A binder at this site has to satisfy a chemically mixed surface, where aromatic and small aliphatic side chains lie among charged ones, and loops leave backbone groups available for hydrogen bonding. The target is NADH dehydrogenase [ubiquinone] 1 alpha subcomplex subunit 2, and the binder is a nanobody.

Target sequence: MAGIRALGAGLKELRIHMCQKSPSSQGARDFMESFYVPLKQRNPELPILVRECSEIEPRLWARYGYGAETSVPLSNMNKESIMQKINEFASGPRMR

Starting nanobody: QVQLQESGGGLVQAGGSLRLSCAASGRTFSIRSIGWFRQAPGKEREFVATVLIKIDAPVYADFVKGRFTLSRDNAKNMVYLQMNSLKPEDTAVYYCGAIVLLDDDDPDDDEDYWGQGTQVTVSS

Folding the sequences together gives this model.
Amino acid sequence: MAGIRALGAGLKELRIHMCQKSPSSQGARDFMESFYVPLKQRNPELPILVRECSEIEPRLWARYGYGAETSVPLSNMNKESIMQKINEFASGPRMR
Amino acid sequence: QVQLQESGGGLVQAGGSLRLSCAASGRTFSIRSIGWFRQAPGKEREFVATVLIKIDAPVYADFVKGRFTLSRDNAKNMVYLQMNSLKPEDTAVYYCGAIVLLDDDDPDDDEDYWGQGTQVTVSS
């Protein structure tokens, strides 16, 4: 489970939007299959919300304190790269 | 080890502008994020803006509302906060803060580094 880690207290929520069928969301679906459970086990208090909709391009959102948010597209990104983006979001704004 | 030094603070009238600078030195290639926090007297330190280096996009606190813009100059290891339309409630000590990776082989091994702060005072 390389890359699965505790993401730190600064990150308040992750949201993953994806299409149930499209090829551009295949990596997001693969991520859910392979990495969601181990990631949630390492981060039991972090909400990781998943929404599947028809005909959307996949996207990852991060919410931090102070109303701060950012996002990146996930289109055509494989599951390992998606995990790396999540780890990069963990370097977001932190106040203990 | 990373050292951060802020500059550019001062006294300005409401509606005015200031540009804060943060010079980073030392193991700057290990910086994962760098940005600005502020603390007014009697208040907790609060987040203002940061950049996630590998994403190369700024993240702003909601109160900024487009008044502040974060930018950087990688060749000089500088991060800037352009502060426009300043209000008396923006009066605070502004700190440059960075999250630094301590071990290239362990992404969980990071640490927060802080500058000494620069005072911004906005008079009405």

All structures and binding effects here are computed, not measured. Numbering runs sequentially along each chain, without an antibody scheme.

At the start, the nanobody's CDR1 meets target Ser91, while CDR2 spans a helix (Glu88, Phe89) and neighboring strands (Tyr64, Thr70). Acidic CDR3 residues pair with target Arg5 and Arg94, and the framework lies against target Tyr66. Each trial mutates the nanobody and is compared with the parent sequence, meaning the top design at that point.

Ile99→Gln in CDR3 is predicted to leave binding about the same. Isoleucine rests against target Ser91 and Arg94, whereas glutamine only grazes Gly92 and Arg94. That hydrophobic contact seems to contribute little, and the parent sequence is kept.

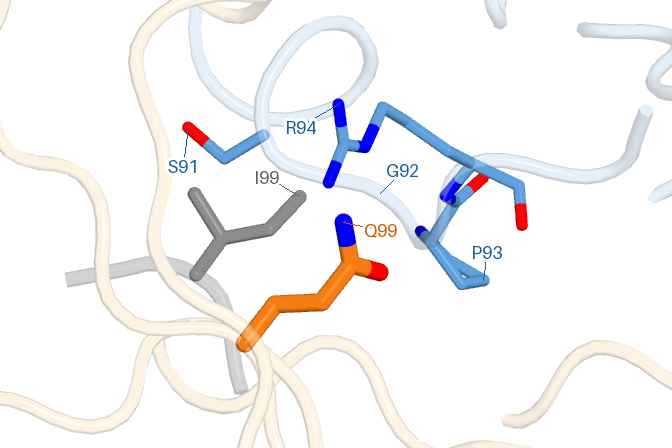
Ile99→Gln beside target Ser91, Gly92, Pro93 and Arg94, with the old side chain gray, the new one orange and target residues blue. Each close-up shows one of several predicted models, with close polar atoms joined by dashes; the description keeps to bonds found in a majority of the models.

Arg32→Glu in CDR1 is predicted to diminish binding. Arginine hardly reaches target Ser91, while glutamate contacts it and forms a hydrogen bond. However, the neighboring binder Ser33 loses its hydrogen bond to the Ser91 backbone, which may be a poor trade. Arg32 stays.

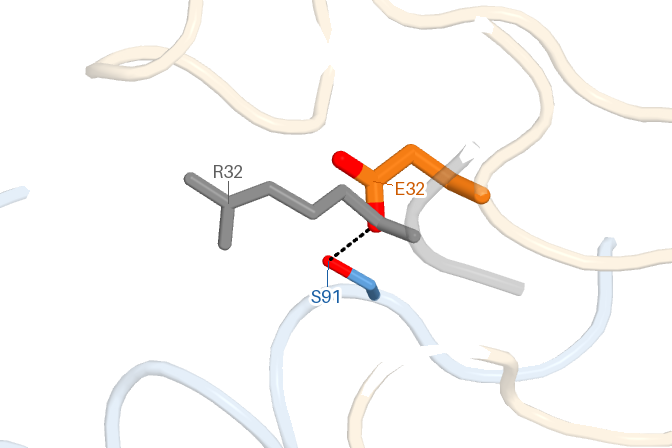
Arg32→Glu next to target Ser91.

Ser33→Asn, also in CDR1, makes no real difference to predicted binding. Asparagine has less contact with target Ser91 than serine does, but preserves the hydrogen bond to its backbone. Another small neutral donor can apparently do this job, though serine is retained.

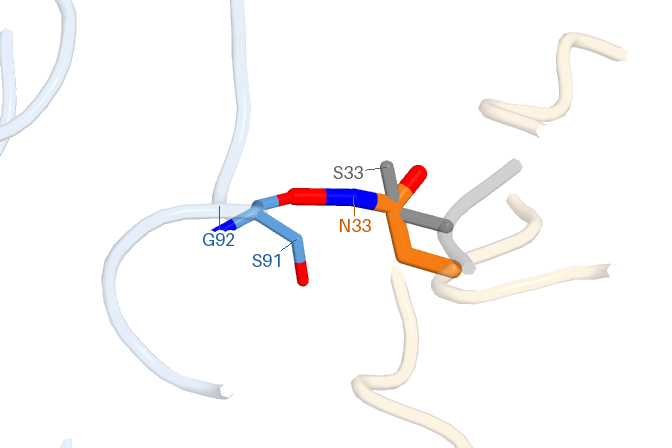
Ser33→Asn with target Ser91 and Gly92.

With Leu52→Phe in CDR2, predicted binding diminishes. Leucine lies against target Phe89 and Gly92. The ring keeps Gly92 but exchanges Phe89 for Tyr64 and Pro93, both of which binder Val59 stops touching, and the Ser33 hydrogen bond also goes. The extra bulk probably displaces its neighbors, and the mutation is dropped.

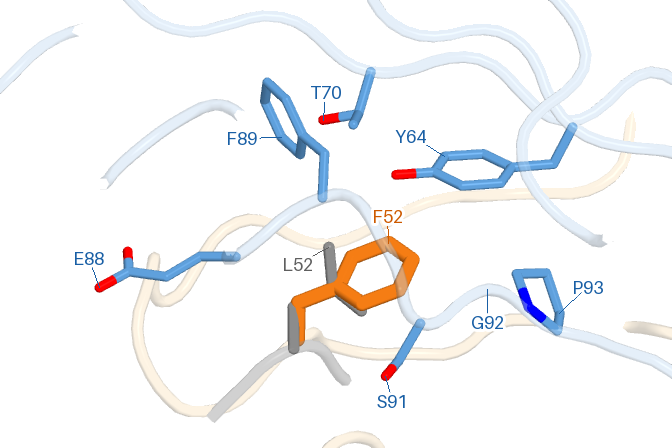
Leu52→Phe among target Tyr64, Phe89, Gly92 and Pro93.

Leu52→Ser is predicted to diminish binding sharply. No reliable bound arrangement emerges, so there are no new contacts to inspect. A short polar side chain presumably cannot replace leucine's nonpolar cover over target Phe89, and Leu52 remains.

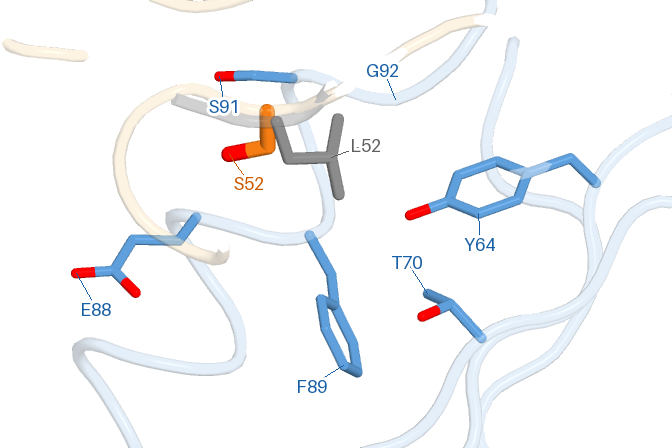
Leu52→Ser overlaid on the earlier design's pose, near target Phe89 and Gly92.

Thr50→Arg in CDR2 also brings a large predicted loss, with no dependable model of the complex. Threonine sits against target Pro93, where a long, charged side chain would plausibly lack both room and solvation. The parent sequence is unchanged.

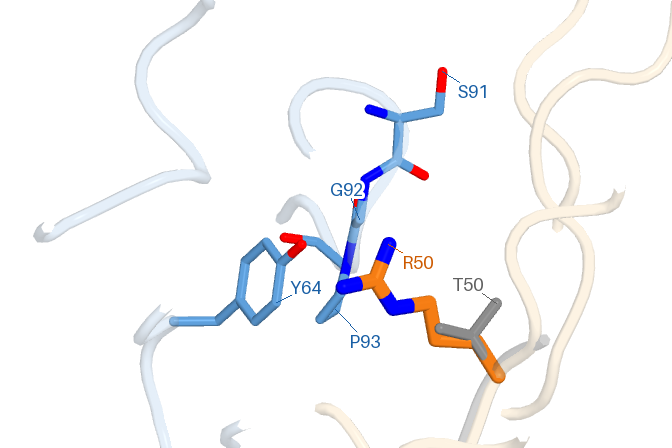
Thr50→Arg placed on the earlier design's pose, with target Tyr64, Ser91, Gly92 and Pro93.

Arg32→Phe is predicted to diminish binding and is set aside. The ring reaches target Ala90 and Ser91, making more contact than arginine, but the nanobody shifts and its Phe47 leaves target Pro93. As with glutamate here, the Ser33 hydrogen bond disappears, suggesting that closer contact at position 32 comes at its neighbor's expense.

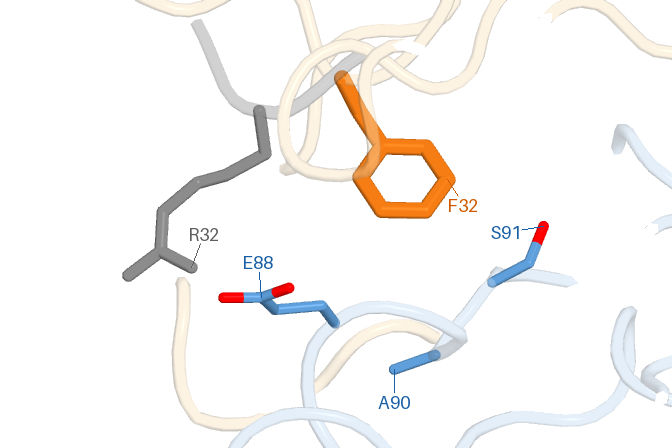
Arg32→Phe near target Glu88, Ala90 and Ser91.

Ala57→Val in CDR2 is predicted to boost binding. Alanine makes no consistent contact, while valine reaches Thr70 on a target strand. Its added methyl groups likely fill spare space against the threonine. This variant becomes the parent sequence.

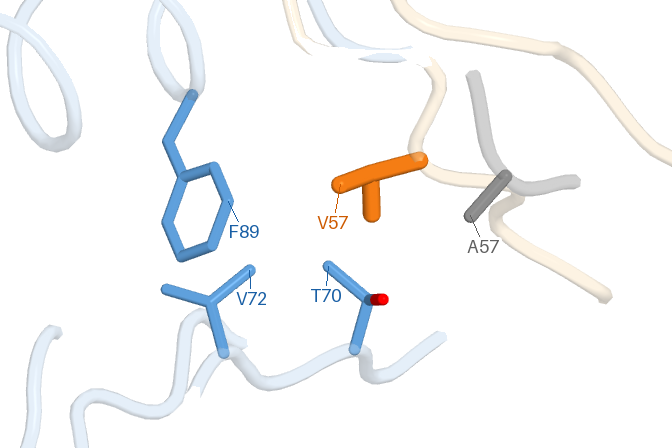
Ala57→Val facing target Thr70, Val72 and Phe89.

Ser33→Asp greatly diminishes predicted binding, and the complex can no longer be placed with confidence. Serine and asparagine can both donate a hydrogen bond to the target Ser91 backbone. Ionized aspartate cannot, and would probably point its charge at a carbonyl oxygen. Ser33 is kept.

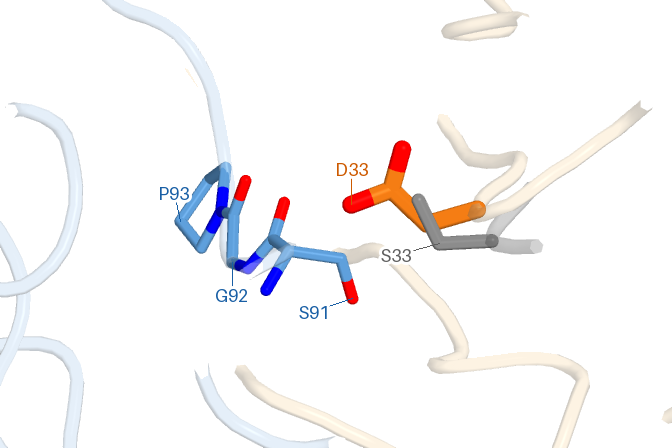
Ser33→Asp beside target Ser91, Gly92 and Pro93.

For Val59→Glu in CDR2, the prediction is a steep drop in binding, without a trustworthy pose. Valine nestles among target Tyr64, Thr70 and Pro93. Burying a carboxylate in that uncharged patch is likely costly, so valine stays.

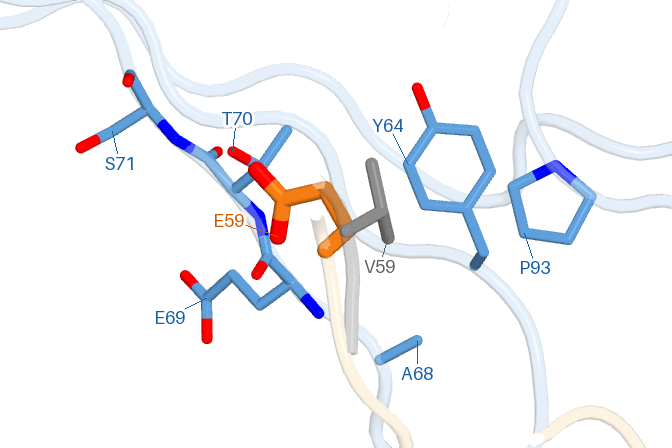
Val59→Glu superimposed on the earlier design's pose, among target Tyr64, Thr70 and Pro93.

Asp110→Trp in CDR3 is predicted to boost binding strongly. Aspartate forms a salt bridge with target Arg94, whereas tryptophan lies against Arg94 and Arg96 and makes a backbone hydrogen bond to Arg96. Elsewhere, binder Val57 gains target Val72, while binder Lys54 loses its salt bridge to Glu88. Exposed ion pairs compete with water, so broad aromatic contact may be worth more here. Trp110 joins Val57 in the parent sequence.

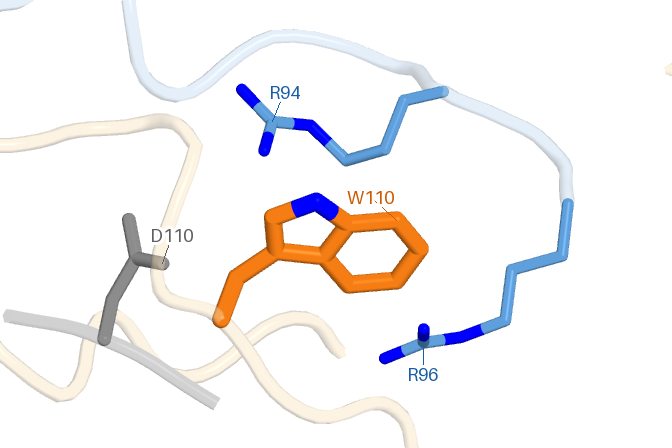
Asp110→Trp with target Arg94 and Arg96.

Ile55→Asp in CDR2 is predicted to diminish binding severely, leaving no credible docked structure. Isoleucine covers Lys85, Glu88 and Phe89 on the target helix. Aspartate would remove that nonpolar surface and put negative charge near Glu88, which the nearby lysine apparently cannot offset. It is not adopted.

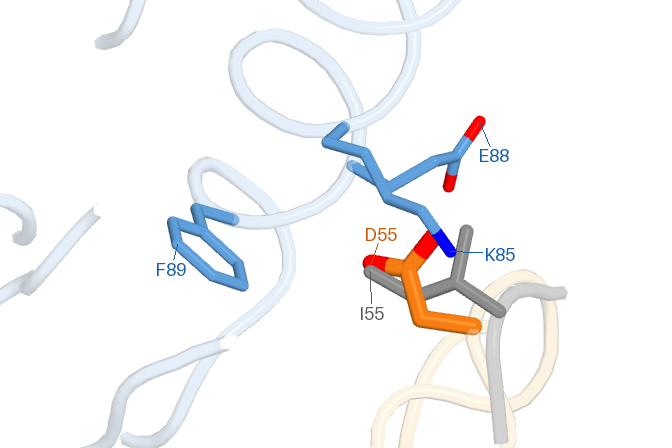
Ile55→Asp set on the earlier design's pose, against target Lys85, Glu88 and Phe89.

Leu101→Gly in CDR3 boosts predicted binding. Leucine only brushes target Ser91 and Arg94, and glycine has no lasting contact. Binder Ser33 settles against Ser91, Glu46 and Asp62 engage target Tyr66, and binder Arg32 no longer lies close to the like-charged target Arg5, although Thr50 loses Pro93. The benefit looks indirect, perhaps from a freer loop allowing a better fit. Gly101 is carried forward.

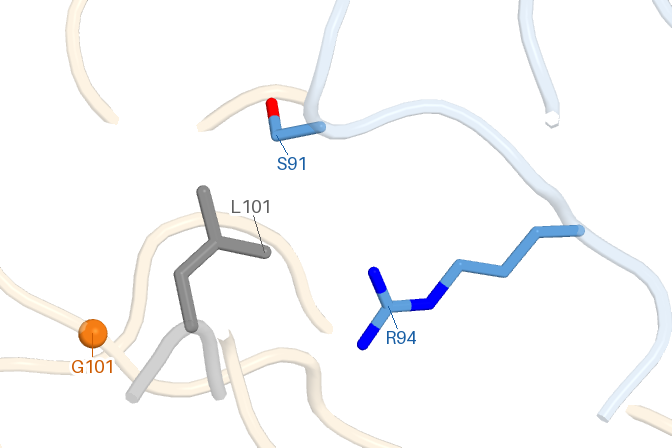
Leu101→Gly near target Ser91 and Arg94.

Ser33→Gly causes a large fall in predicted binding, with no well-defined complex, and is discarded. Removing the side chain removes the hydroxyl available to bond with the target Ser91 backbone. Alongside the asparagine and aspartate results, this points to a need for a donor.

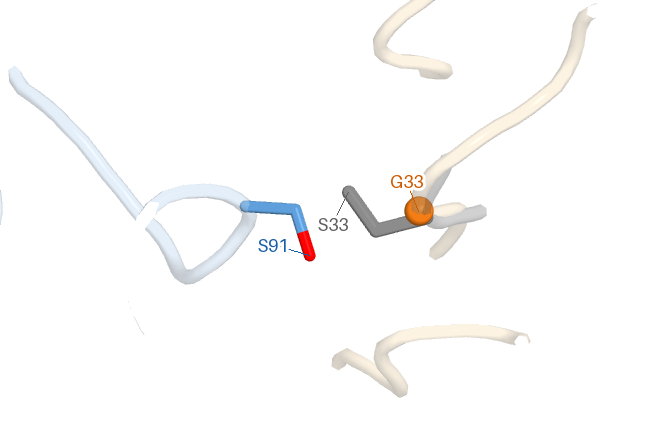
Ser33→Gly mapped onto the earlier design's pose, beside target Ser91.

Ile55→Tyr is predicted to diminish binding greatly. Tyrosine keeps target Phe89, reaches Val72 and hydrogen bonds to Glu88, but gives up Lys85, and the nanobody adopts a different pose. Since aspartate also fares badly, the position seems to need both isoleucine's nonpolar character and its compact shape. Ile55 stays.

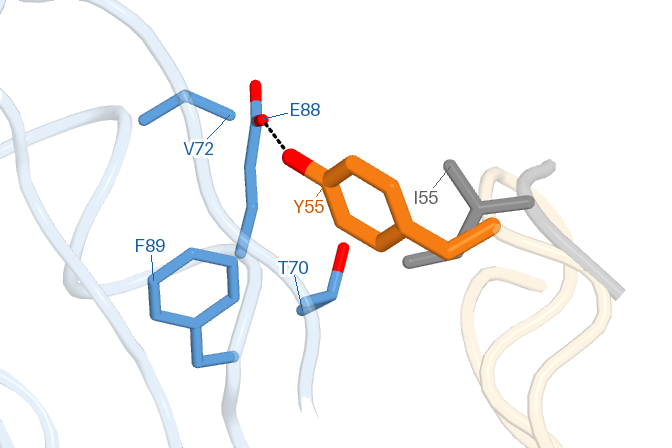
Ile55→Tyr with the old binder laid onto the new pose, showing target Thr70, Val72, Glu88 and Phe89.

Leu52→Ile leaves predicted binding essentially level. Leucine now touches just target Phe89, while isoleucine adds Glu88, Ser91 and Gly92 without a clear benefit. Given the phenylalanine and serine results, a medium aliphatic side chain covering Phe89 seems to be what matters. The parent sequence keeps leucine.

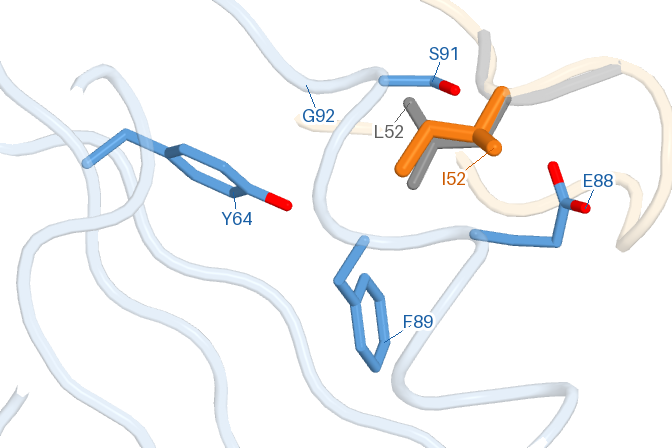
Leu52→Ile among target Glu88, Phe89, Ser91 and Gly92.

Val57→Phe is predicted to diminish binding by a wide margin. The ring keeps valine's contacts with target Thr70 and Val72 and adds Phe89. Yet binder Pro58 loses its backbone hydrogen bond to Thr70, and framework Glu46 and Phe47 leave target Tyr66. A space that suits valine better than alanine is probably too tight for phenylalanine, so Val57 remains.

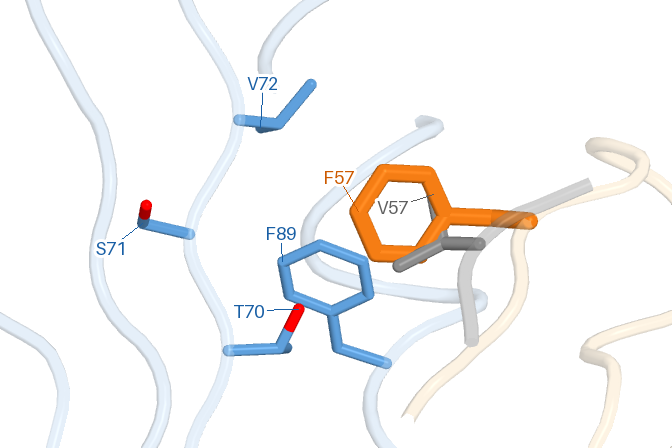
Val57→Phe against target Thr70, Val72 and Phe89.

Ile99→Leu has little effect on predicted binding and is not kept. Leucine retains isoleucine's contact with target Arg94 and adds Ser91. As glutamine is also tolerated, the position appears fairly permissive.

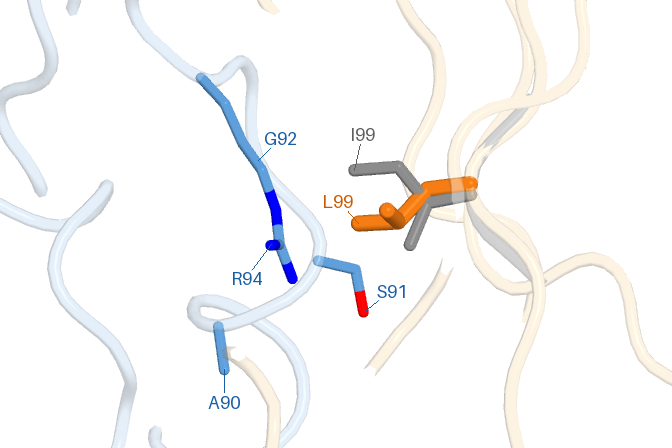
Ile99→Leu beside target Ala90, Ser91, Gly92 and Arg94.

The best design overall carries Ala57→Val + Leu101→Gly + Asp110→Trp and is predicted to bind far better than the starting nanobody. In its confidently modelled interface, Trp110 lies against target Ala90 and Ser91 with a backbone hydrogen bond to Arg94, so its exact partners vary between models.

Final sequence: QVQLQESGGGLVQAGGSLRLSCAASGRTFSIRSIGWFRQAPGKEREFVATVLIKIDVPVYADFVKGRFTLSRDNAKNMVYLQMNSLKPEDTAVYYCGAIVGLDDDDPDDWEDYWGQGTQVTVSS

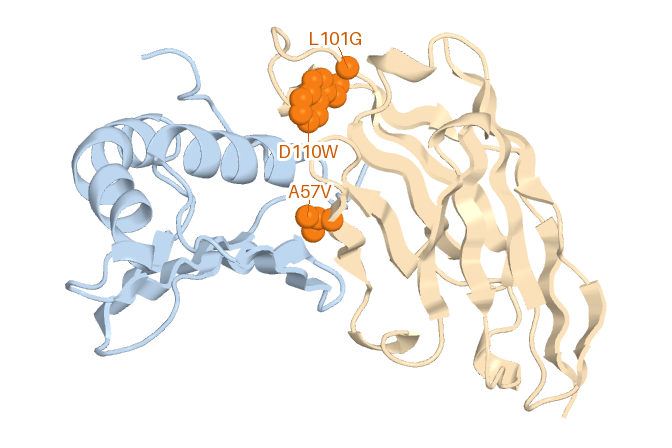
The whole final complex, with the target pale blue, the binder pale orange and side chains that differ from the start as orange spheres.

For this target, the predictions favor a closely fitted, aliphatic CDR2: leucine or isoleucine at 52 over target Phe89, isoleucine at 55 along the helix, valine at 57 against Thr70 and Val72, and valine at 59 among Tyr64, Thr70 and Pro93. In CDR1, they favor a neutral donor at 33 for the target Ser91 backbone, with arginine retained at 32, where it ends up paired with target Glu88. In CDR3, they prefer tryptophan to aspartate at 110 and glycine to leucine at 101, while 99 allows some latitude. Framework contacts around target Tyr66 and the salt bridge from binder Asp112 to target Arg94 complete the modelled interface, though no trial mutates those residues.

The changes the predictions disfavor are charges at binder positions 50, 55 and 59, aromatic rings at 32, 52, 55 and 57, shrinking 52 to serine, and removing the donor at 33. Extra local contact is a poor guide when it disturbs the neighbors' hydrogen bonds or moves the whole nanobody.